# Mutating an antibody Fv against a bacterial antibiotic biosynthesis monooxygenase

The surface that this antibody Fv covers on a bacterial antibiotic biosynthesis monooxygenase is largely helical, mixing hydrophobic and charged side chains, and extends onto an adjoining loop and strands. All structures and binding effects described here come from computation and have yet to be tested at the bench.

Target sequence: MSKTALYVRLEAKPEKAKEVEEFLKNALPLVLAESETITWYALKFTDTAFGIFDSFSSEDGRNSHLKGKVADALFAVADDLLAEQPVIIPVDLLASKIGAESEVAGAQSVNTKKYGLRFIDGL

Starting design: VH: QVQLVQSGAEVKKPGSSVKVSCKASGGTLSDFFVHWVRQAPGQGLEWIGRILAKYGTTNYNQKFKGRATITADKSTSTAYMELSSLRSEDTAVYYCARTSDLSPRLIAYWGQGTLVTVSS VL: QIQLTQSPSSLSASVGDRVTITCSASSSIFFMYWYQQKPGKAPKAWIYYTDDLASGVPSRFSGSGSGTDYTLTISSLQPEDFATYYCQQDDEYPLTFGGGTKVEIK

Computed backbone of the complex, before any changes:
Amino acid sequence: MSKTALYVRLEAKPEKAKEVEEFLKNALPLVLAESETITWYALKFTDTAFGIFDSFSSEDGRNSHLKGKVADALFAVADDLLAEQPVIIPVDLLASKIGAESEVAGAQSVNTKKYGLRFIDGL
Amino acid sequence: QVQLVQSGAEVKKPGSSVKVSCKASGGTLSDFFVHWVRQAPGQGLEWIGRILAKYGTTNYNQKFKGRATITADKSTSTAYMELSSLRSEDTAVYYCARTSDLSPRLIAYWGQGTLVTVSS
Amino acid sequence: QIQLTQSPSSLSASVGDRVTITCSASSSIFFMYWYQQKPGKAPKAWIYYTDDLASGVPSRFSGSGSGTDYTLTISSLQPEDFATYYCQQDDEYPLTFGGGTKVEIK
């Protein structure tokens, strides 16, 4: 069971909060392709405060994620969408529980063209 | 292959402004960060800021905020950096640099540099 | 802002020597980037993401490190490796560079 994780805090510009929410929902298909990312959660705390919590099979898996397409896409749009730099915190996972009925629920993307990861892939 | 060609050397008086251009050929700027970095004679590298031309969004080193303005013209594939209220300590070679399609954090393609000399 | 301290500031070594350059960050970062610069030329991206070689960089170069301490190593120094090497971080804005390490070949 992996003990390697990250916590990411994202503070959206007020006028860009919906775009940050959509970015996070649209990231799921790319995350699903990451074999070393074991769990991934996109979080909304307030209208403008968001986060990501994820866990990895190893420290190498975490580094691969930080070099990955989701991380690159976030890096590319951060100046436009966020009020401040992302805060990225390495976390030791002290305990976890995944229920027997736990499964990856795909976020349905309704619009990926504006800030979607497809746009980064088109580079 | 992407090449960045910068405008020629400039000699400026204190208090004036300079605008350095950076034109891309063999590629585009629109989907990439363009960074501006300077190097005073005999010194190391100092980051001024960057622009993502697609969104027009800039990020500046606070040291230069208020004096530096970074812009881009997507139609000509040209980025610009303007530095105002010049001082003698602004004498440096100014570089533009574009990121790679391998990573937005890889600053791979550098212009030849533009020497700006500030003297009275 | 994150300060990068390179060591040594300069060194001289013989062809074939193993050379190690260090870069210490004032706080923990995820990745280090390295540039090679020859006199009168623009910097060249050399190593990114701590240990990935940029295009065209010889395999005698390697990068390593984590947290605050990072290294660039040349396993067998060659005459064309005469240059100044800079480390750079992008964990926090402003992007900052180390003061440079000048490598001279005896």

Binder residues are marked HC (heavy chain) or LC (light chain), and unmarked residues belong to the target. Numbering is sequential along each chain and follows no antibody scheme.

Initially, the heavy chain lies against helical residues D72, F75, A76, D79 and D80, with a salt bridge from HC R50 to D79. The light chain surrounds K67, reaches Q85, and sets LC F30 against L6, L66, I88 and P90. Each mutant is built on and compared with the current lead, the best design so far.

## HC P104→I, LC F31→V and LC Y49→Q

HC P104 rests against D72 and F75, LC F31 against L66 and K67, and LC Y49 against K67 while hydrogen bonding to D72. With all three replaced, the mutant ranks far worse and has no reliable pose. Losing two aromatic rings around K67 may contribute, but the mutations cannot be judged separately.

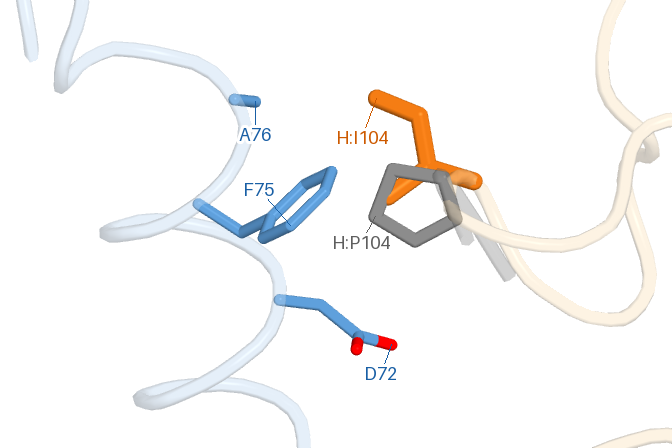
HC P104→I overlaid on the lead's pose, with the old side chain gray, the new one orange, and target residues D72, F75 and A76 blue. Throughout, dashed lines are the polar contacts of just the one model drawn; the text goes by what most predictions agree on, which may be fewer bonds.

## HC F33→D

In CDR-H1, aspartate replaces HC F33, which contacts F75 and A76. Predicted affinity is much lower, and the Fv cannot be placed with confidence. A short, charged side chain is probably a poor cover for this hydrophobic patch.

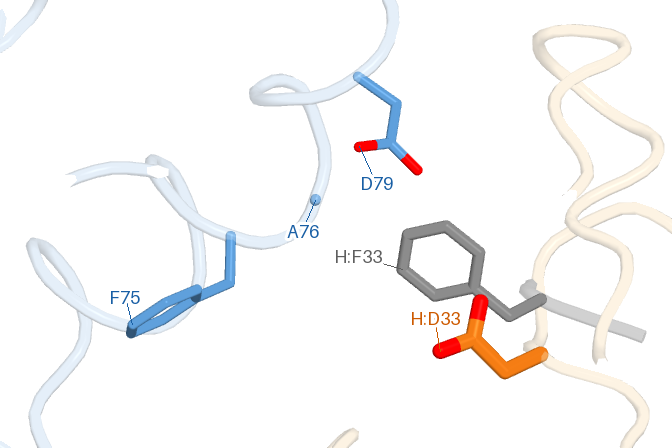
HC F33→D beside F75, A76 and D79.

## HC R105→W

HC R105 in CDR-H3 lies against F75. Tryptophan here is predicted to weaken binding greatly, leaving no dependable model of the contacts. Although an indole could stack on phenylalanine, its rigid bulk may not fit where a flexible arginine does.

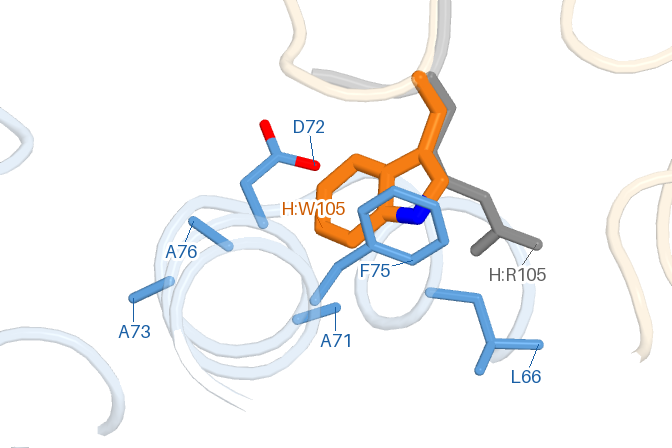
HC R105→W overlaid on the lead's pose, near L66, D72 and F75.

## LC Y49→D

This mutation exchanges the CDR-L2 tyrosine that touches K67 and hydrogen bonds to D72 for aspartate. It is computed to be highly unfavorable, and the pose becomes uncertain. Any attraction to K67 may be outweighed by the loss of ring packing and by repulsion from D72.

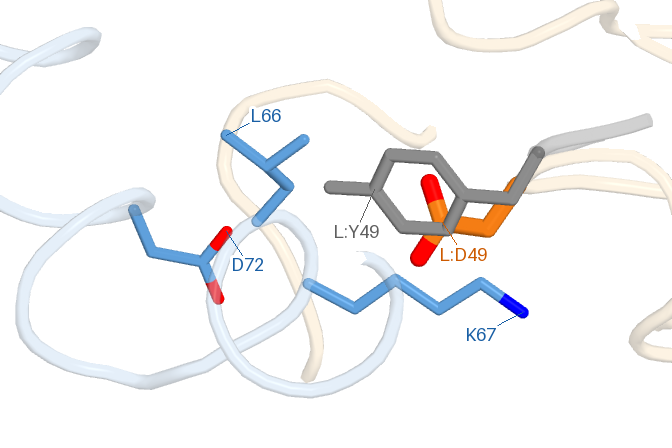
LC Y49→D with L66, K67 and D72.

## HC R105→Y

Tyrosine, a smaller aromatic than tryptophan, now replaces the arginine against F75. The mutant ranks far worse and yields no trustworthy pose. Together, the two substitutions suggest that this position needs arginine's charge or flexibility, which neither ring supplies.

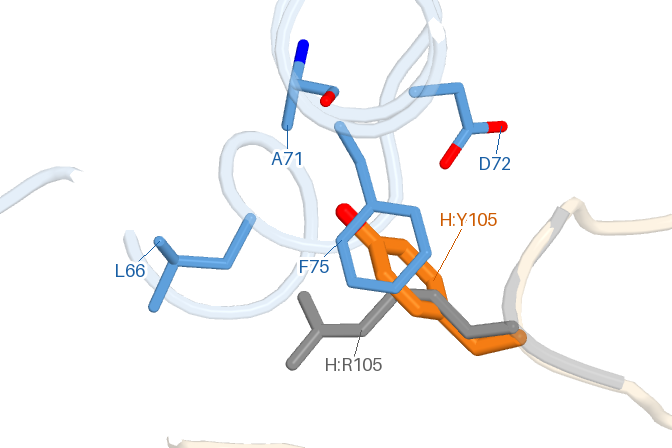
HC R105→Y overlaid on the lead's pose, near L66, A71, D72 and F75.

## HC T99→S

HC T99 in CDR-H3 has no steady contact with the target, and serine removes just one methyl group. The mutation is predicted to strengthen binding, and this mutant becomes the current lead. Serine makes no steady contact either, but LC D90 now meets F75, and LC Y93 touches and hydrogen bonds to D79. The effect seems indirect, perhaps through a small change in how the loops settle.

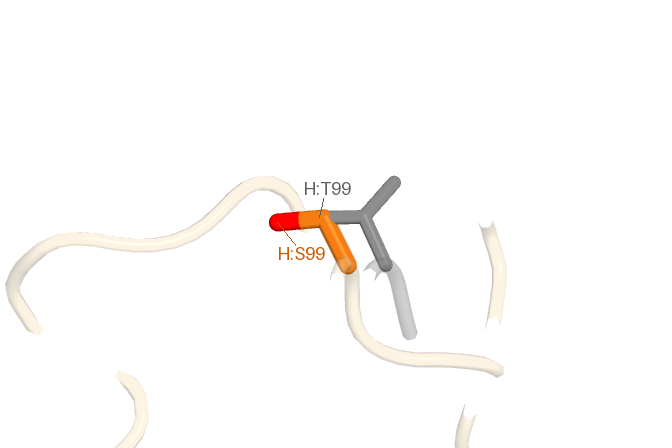
HC T99→S, with no target residue close enough to be drawn.

## HC T57→H

Histidine replaces HC T57 in CDR-H2, which in the current lead touches D79 and D80 and hydrogen bonds to the latter. The change is predicted to destabilize the complex severely. Histidine keeps both interactions with D80 but leaves D79. HC N59 gains a hydrogen bond to D79, while the packing of LC D90 on F75 and LC Y93 on D79 disappears. The larger ring may disturb the seating of both chains.

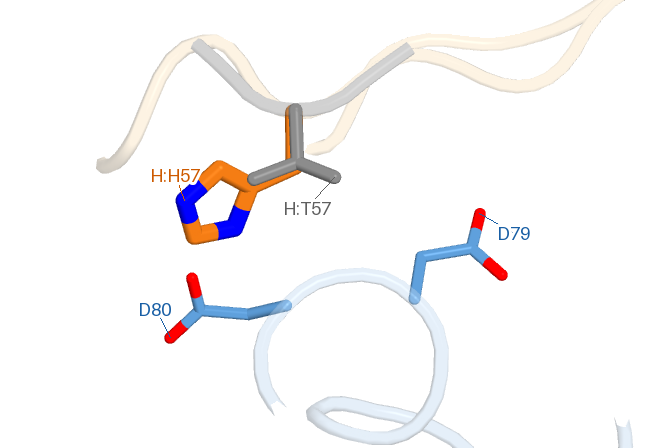
HC T57→H next to D79 and D80.

## HC Y55→F

HC Y55 sits against D80, and phenylalanine removes its hydroxyl. Predicted affinity is essentially unchanged, so the lead keeps tyrosine. The new ring still contacts D80, suggesting that the hydroxyl contributes little.

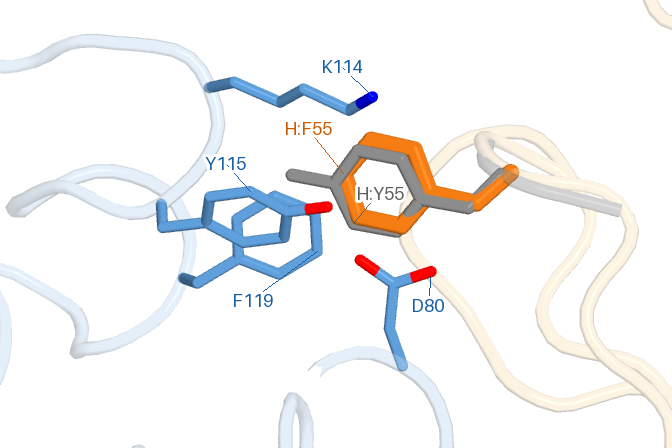
HC Y55→F, with the lead overlaid on the mutant's pose, near D80, K114, Y115 and F119.

## HC R105→I, LC Y49→I and LC D91→G

These mutations alter the arginine on F75, the tyrosine bridging K67 and D72, and a CDR-L3 aspartate that only grazes Q85. The combination ranks far worse, with no reliable placement of the Fv. Isoleucine offers neither arginine's charge nor tyrosine's ring, and both positions have already proved sensitive, though no single cause is isolated.

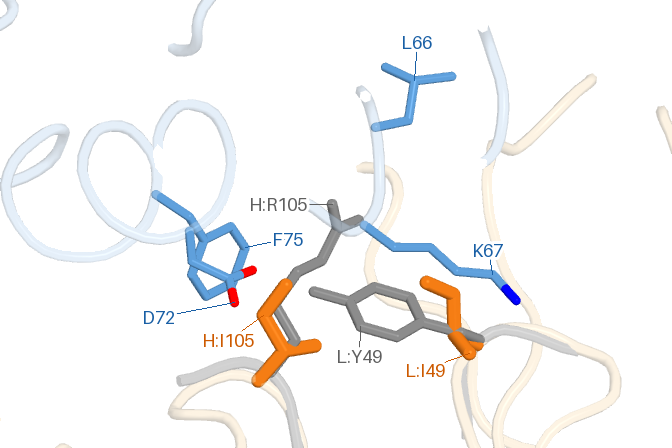
HC R105→I and LC Y49→I overlaid on the lead's pose, with L66, K67, D72 and F75.

## HC F33→E

Glutamate, one methylene longer than aspartate, replaces the ring covering F75 and A76. Predicted affinity is lower. The glutamate finds no steady partner and the pose shifts. HC P104 leaves F75 and A76, HC T57 moves its hydrogen bond from D80 to D79, and HC L52 and LC F30 pick up D79 and L6, respectively. Both acidic substitutions point to a preference for nonpolar contact here.

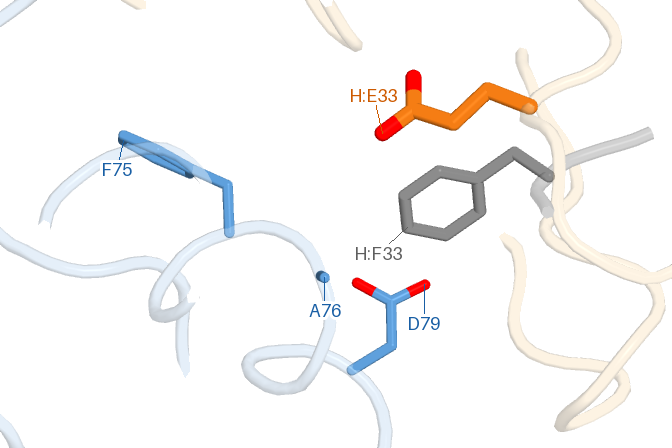
HC F33→E beside F75, A76 and D79.

## LC Y49→Q, LC D52→Y and LC D91→H

LC Y49 contacts K67 and D72, LC D52 forms a salt bridge with K67, and LC D91 brushes Q85. Mutating them together is computed to be strongly unfavorable. The new contacts cannot be assigned, but depriving K67 of both a neighboring ring and a countercharge is a plausible cost.

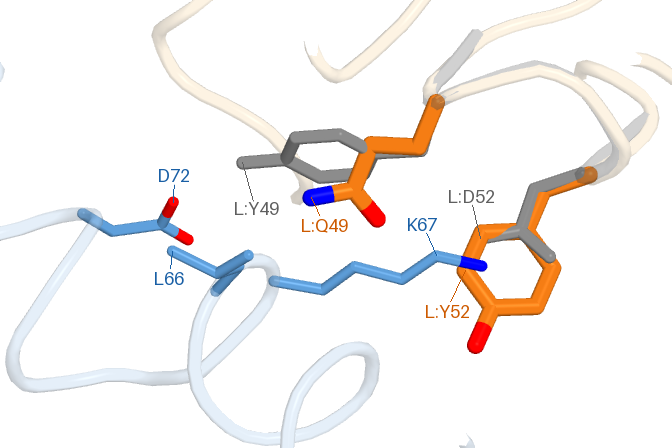
LC Y49→Q and LC D52→Y overlaid on the lead's pose, with L66, K67 and D72.

## HC S103→M, LC Y49→V and LC D91→G

HC S103 and LC D91 make only marginal contact with D72 and Q85, respectively, whereas LC Y49 engages K67 and D72. This set of mutations is predicted to weaken binding sharply, and no convincing pose emerges. Every mutant lacking LC Y49 fares similarly, which makes its loss a likely contributor without clearing the other two changes.

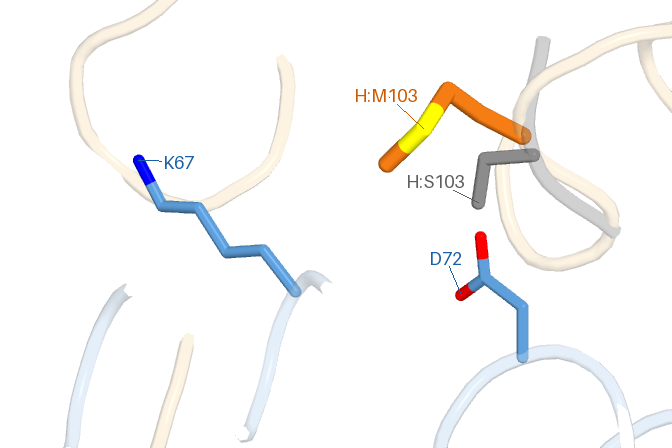
HC S103→M overlaid on the lead's pose, near K67 and D72.

## HC F32→H, HC D101→E and LC E92→I

Neither HC F32 nor HC D101 contacts the target steadily, and LC E92 only skims Q85. The triple mutant ranks better and becomes the current lead. The new residues are no more engaged than the old, but HC Y55 reaches V77, and hydrogen bonds form from HC N59 to D79 and from HC S103 to D72. HC P104 loses A76, and the hydrogen bonds from HC T57 to D80 and from LC Y49 to D72 disappear. This exchange neither clearly explains the gain nor singles out one mutation.

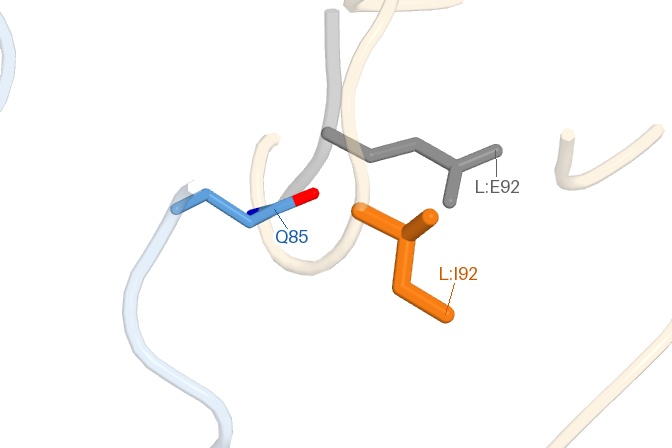
LC E92→I near Q85.

## LC Y93→R

In the current lead, LC Y93 of CDR-L3 lies against Q85 and shares a backbone hydrogen bond with it. Arginine is predicted to stabilize the complex and is carried forward. It retains both Q85 interactions and adds a salt bridge to D79, probably the source of the gain, as a long, positive side chain suits this acidic stretch.

Elsewhere, HC R105 forms a salt bridge with D72, HC L52 meets A76, and LC D90 contacts F75. The hydrogen bonds from HC N59 to D79 and from LC D91 to Q85 are lost.

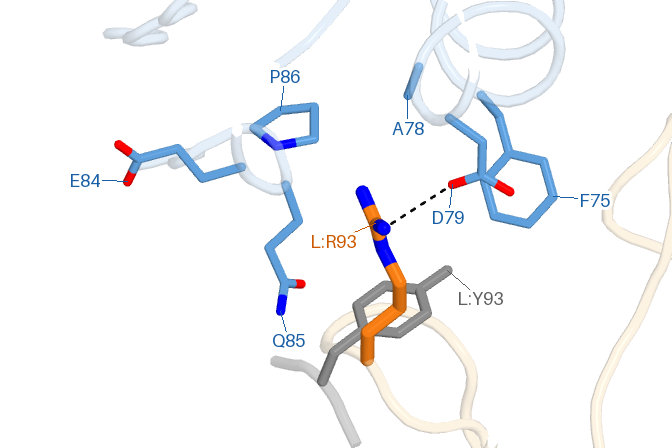
LC Y93→R among F75, D79, E84 and Q85.

## HC K54→L

HC K54 in CDR-H2 holds a positive charge close to R118, and leucine removes that charge. The mutant ranks about level with the lead and is not retained. Leucine makes only glancing contact with F119, so any repulsion it relieves appears minor.

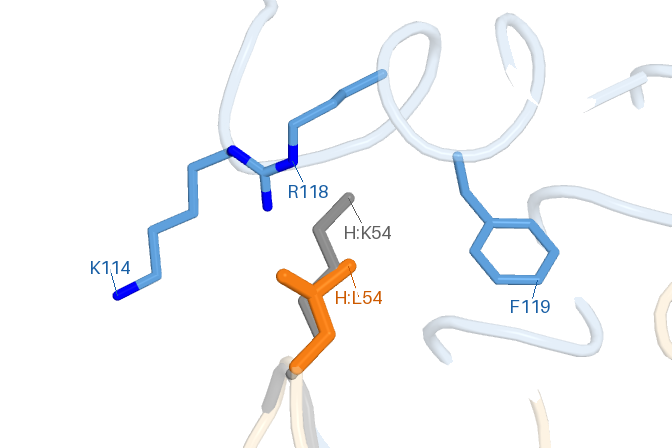
HC K54→L near K114, R118 and F119.

## HC K54→I

The same lysine near R118 is next changed to β-branched isoleucine. The mutation is computed to be roughly neutral, and lysine stays. Isoleucine has no steady target contact, consistent with a peripheral position where water may screen the like charges.

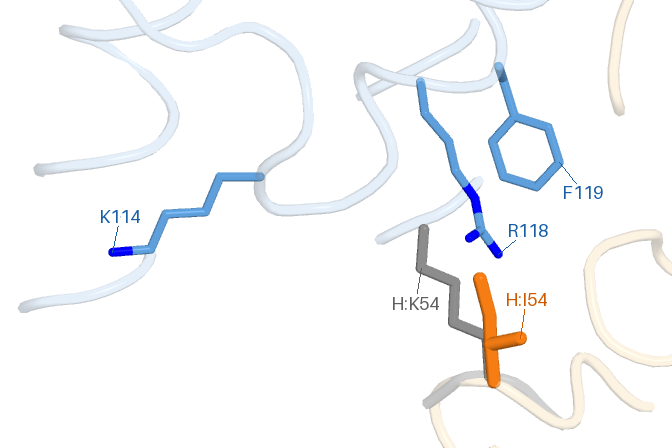
HC K54→I near K114, R118 and F119.

## HC T57→Y

Tyrosine replaces the threonine resting on D79 and D80. The mutant ranks worse and is set aside. Tyrosine touches and hydrogen bonds to D80 but, like histidine, gives up D79. HC L52 also loses A76, and HC Y55 loses V77 and D80. A bulky ring here seems to cost more in surrounding packing than a hydrogen bond returns.

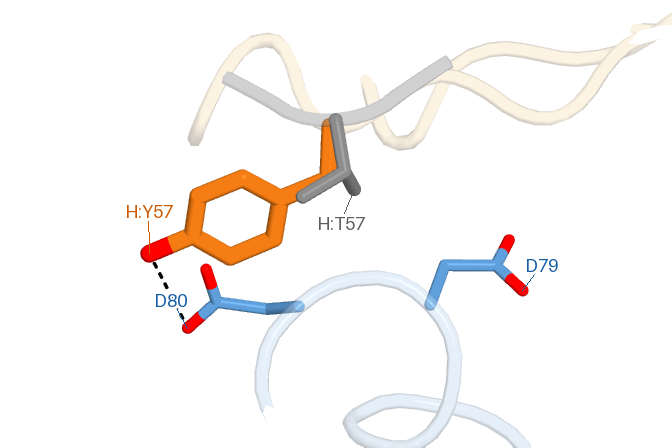
HC T57→Y next to D79 and D80.

## The resulting design and the target's preferences

The best design carries HC F32→H, HC T99→S, HC D101→E, LC E92→I and LC Y93→R. It ranks far better than the starting Fv, and its interface is predicted with confidence.

Final design: VH: QVQLVQSGAEVKKPGSSVKVSCKASGGTLSDHFVHWVRQAPGQGLEWIGRILAKYGTTNYNQKFKGRATITADKSTSTAYMELSSLRSEDTAVYYCARSSELSPRLIAYWGQGTLVTVSS VL: QIQLTQSPSSLSASVGDRVTITCSASSSIFFMYWYQQKPGKAPKAWIYYTDDLASGVPSRFSGSGSGTDYTLTISSLQPEDFATYYCQQDDIRPLTFGGGTKVEIK

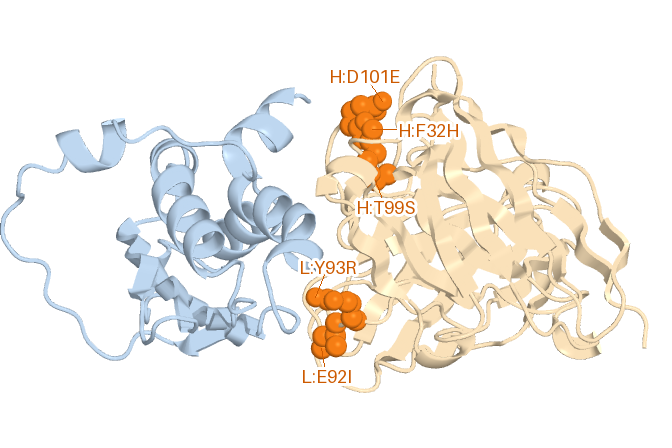
The whole final complex, with the target pale blue, the binder pale orange, and side chains that differ from the start as orange spheres.

The predictions favor aromatic cover for the target's nonpolar surfaces: HC F33 on F75 and A76, LC F31 and LC Y49 along the stem of K67, and the unmutated LC F30 on L6, L66, I88 and P90. The ring of LC Y49 may matter more than its hydrogen bond, which the lead loses while improving. Around this packing they favor complementary charges, with HC R50 and LC R93 paired to D79, HC R105 paired to D72 while lying on F75, and LC D52 paired to K67.

Compact threonine is preferred at HC 57, whereas HC 55 accepts tyrosine or phenylalanine and HC 54 tolerates leucine or isoleucine. Residues with little direct contact are also worth varying, since they may adjust how the loops sit. The changes computed to be unfavorable, and so best avoided, are acids at HC 33, aromatic rings at HC 57 or HC 105, and smaller, nonaromatic replacements for LC Y49.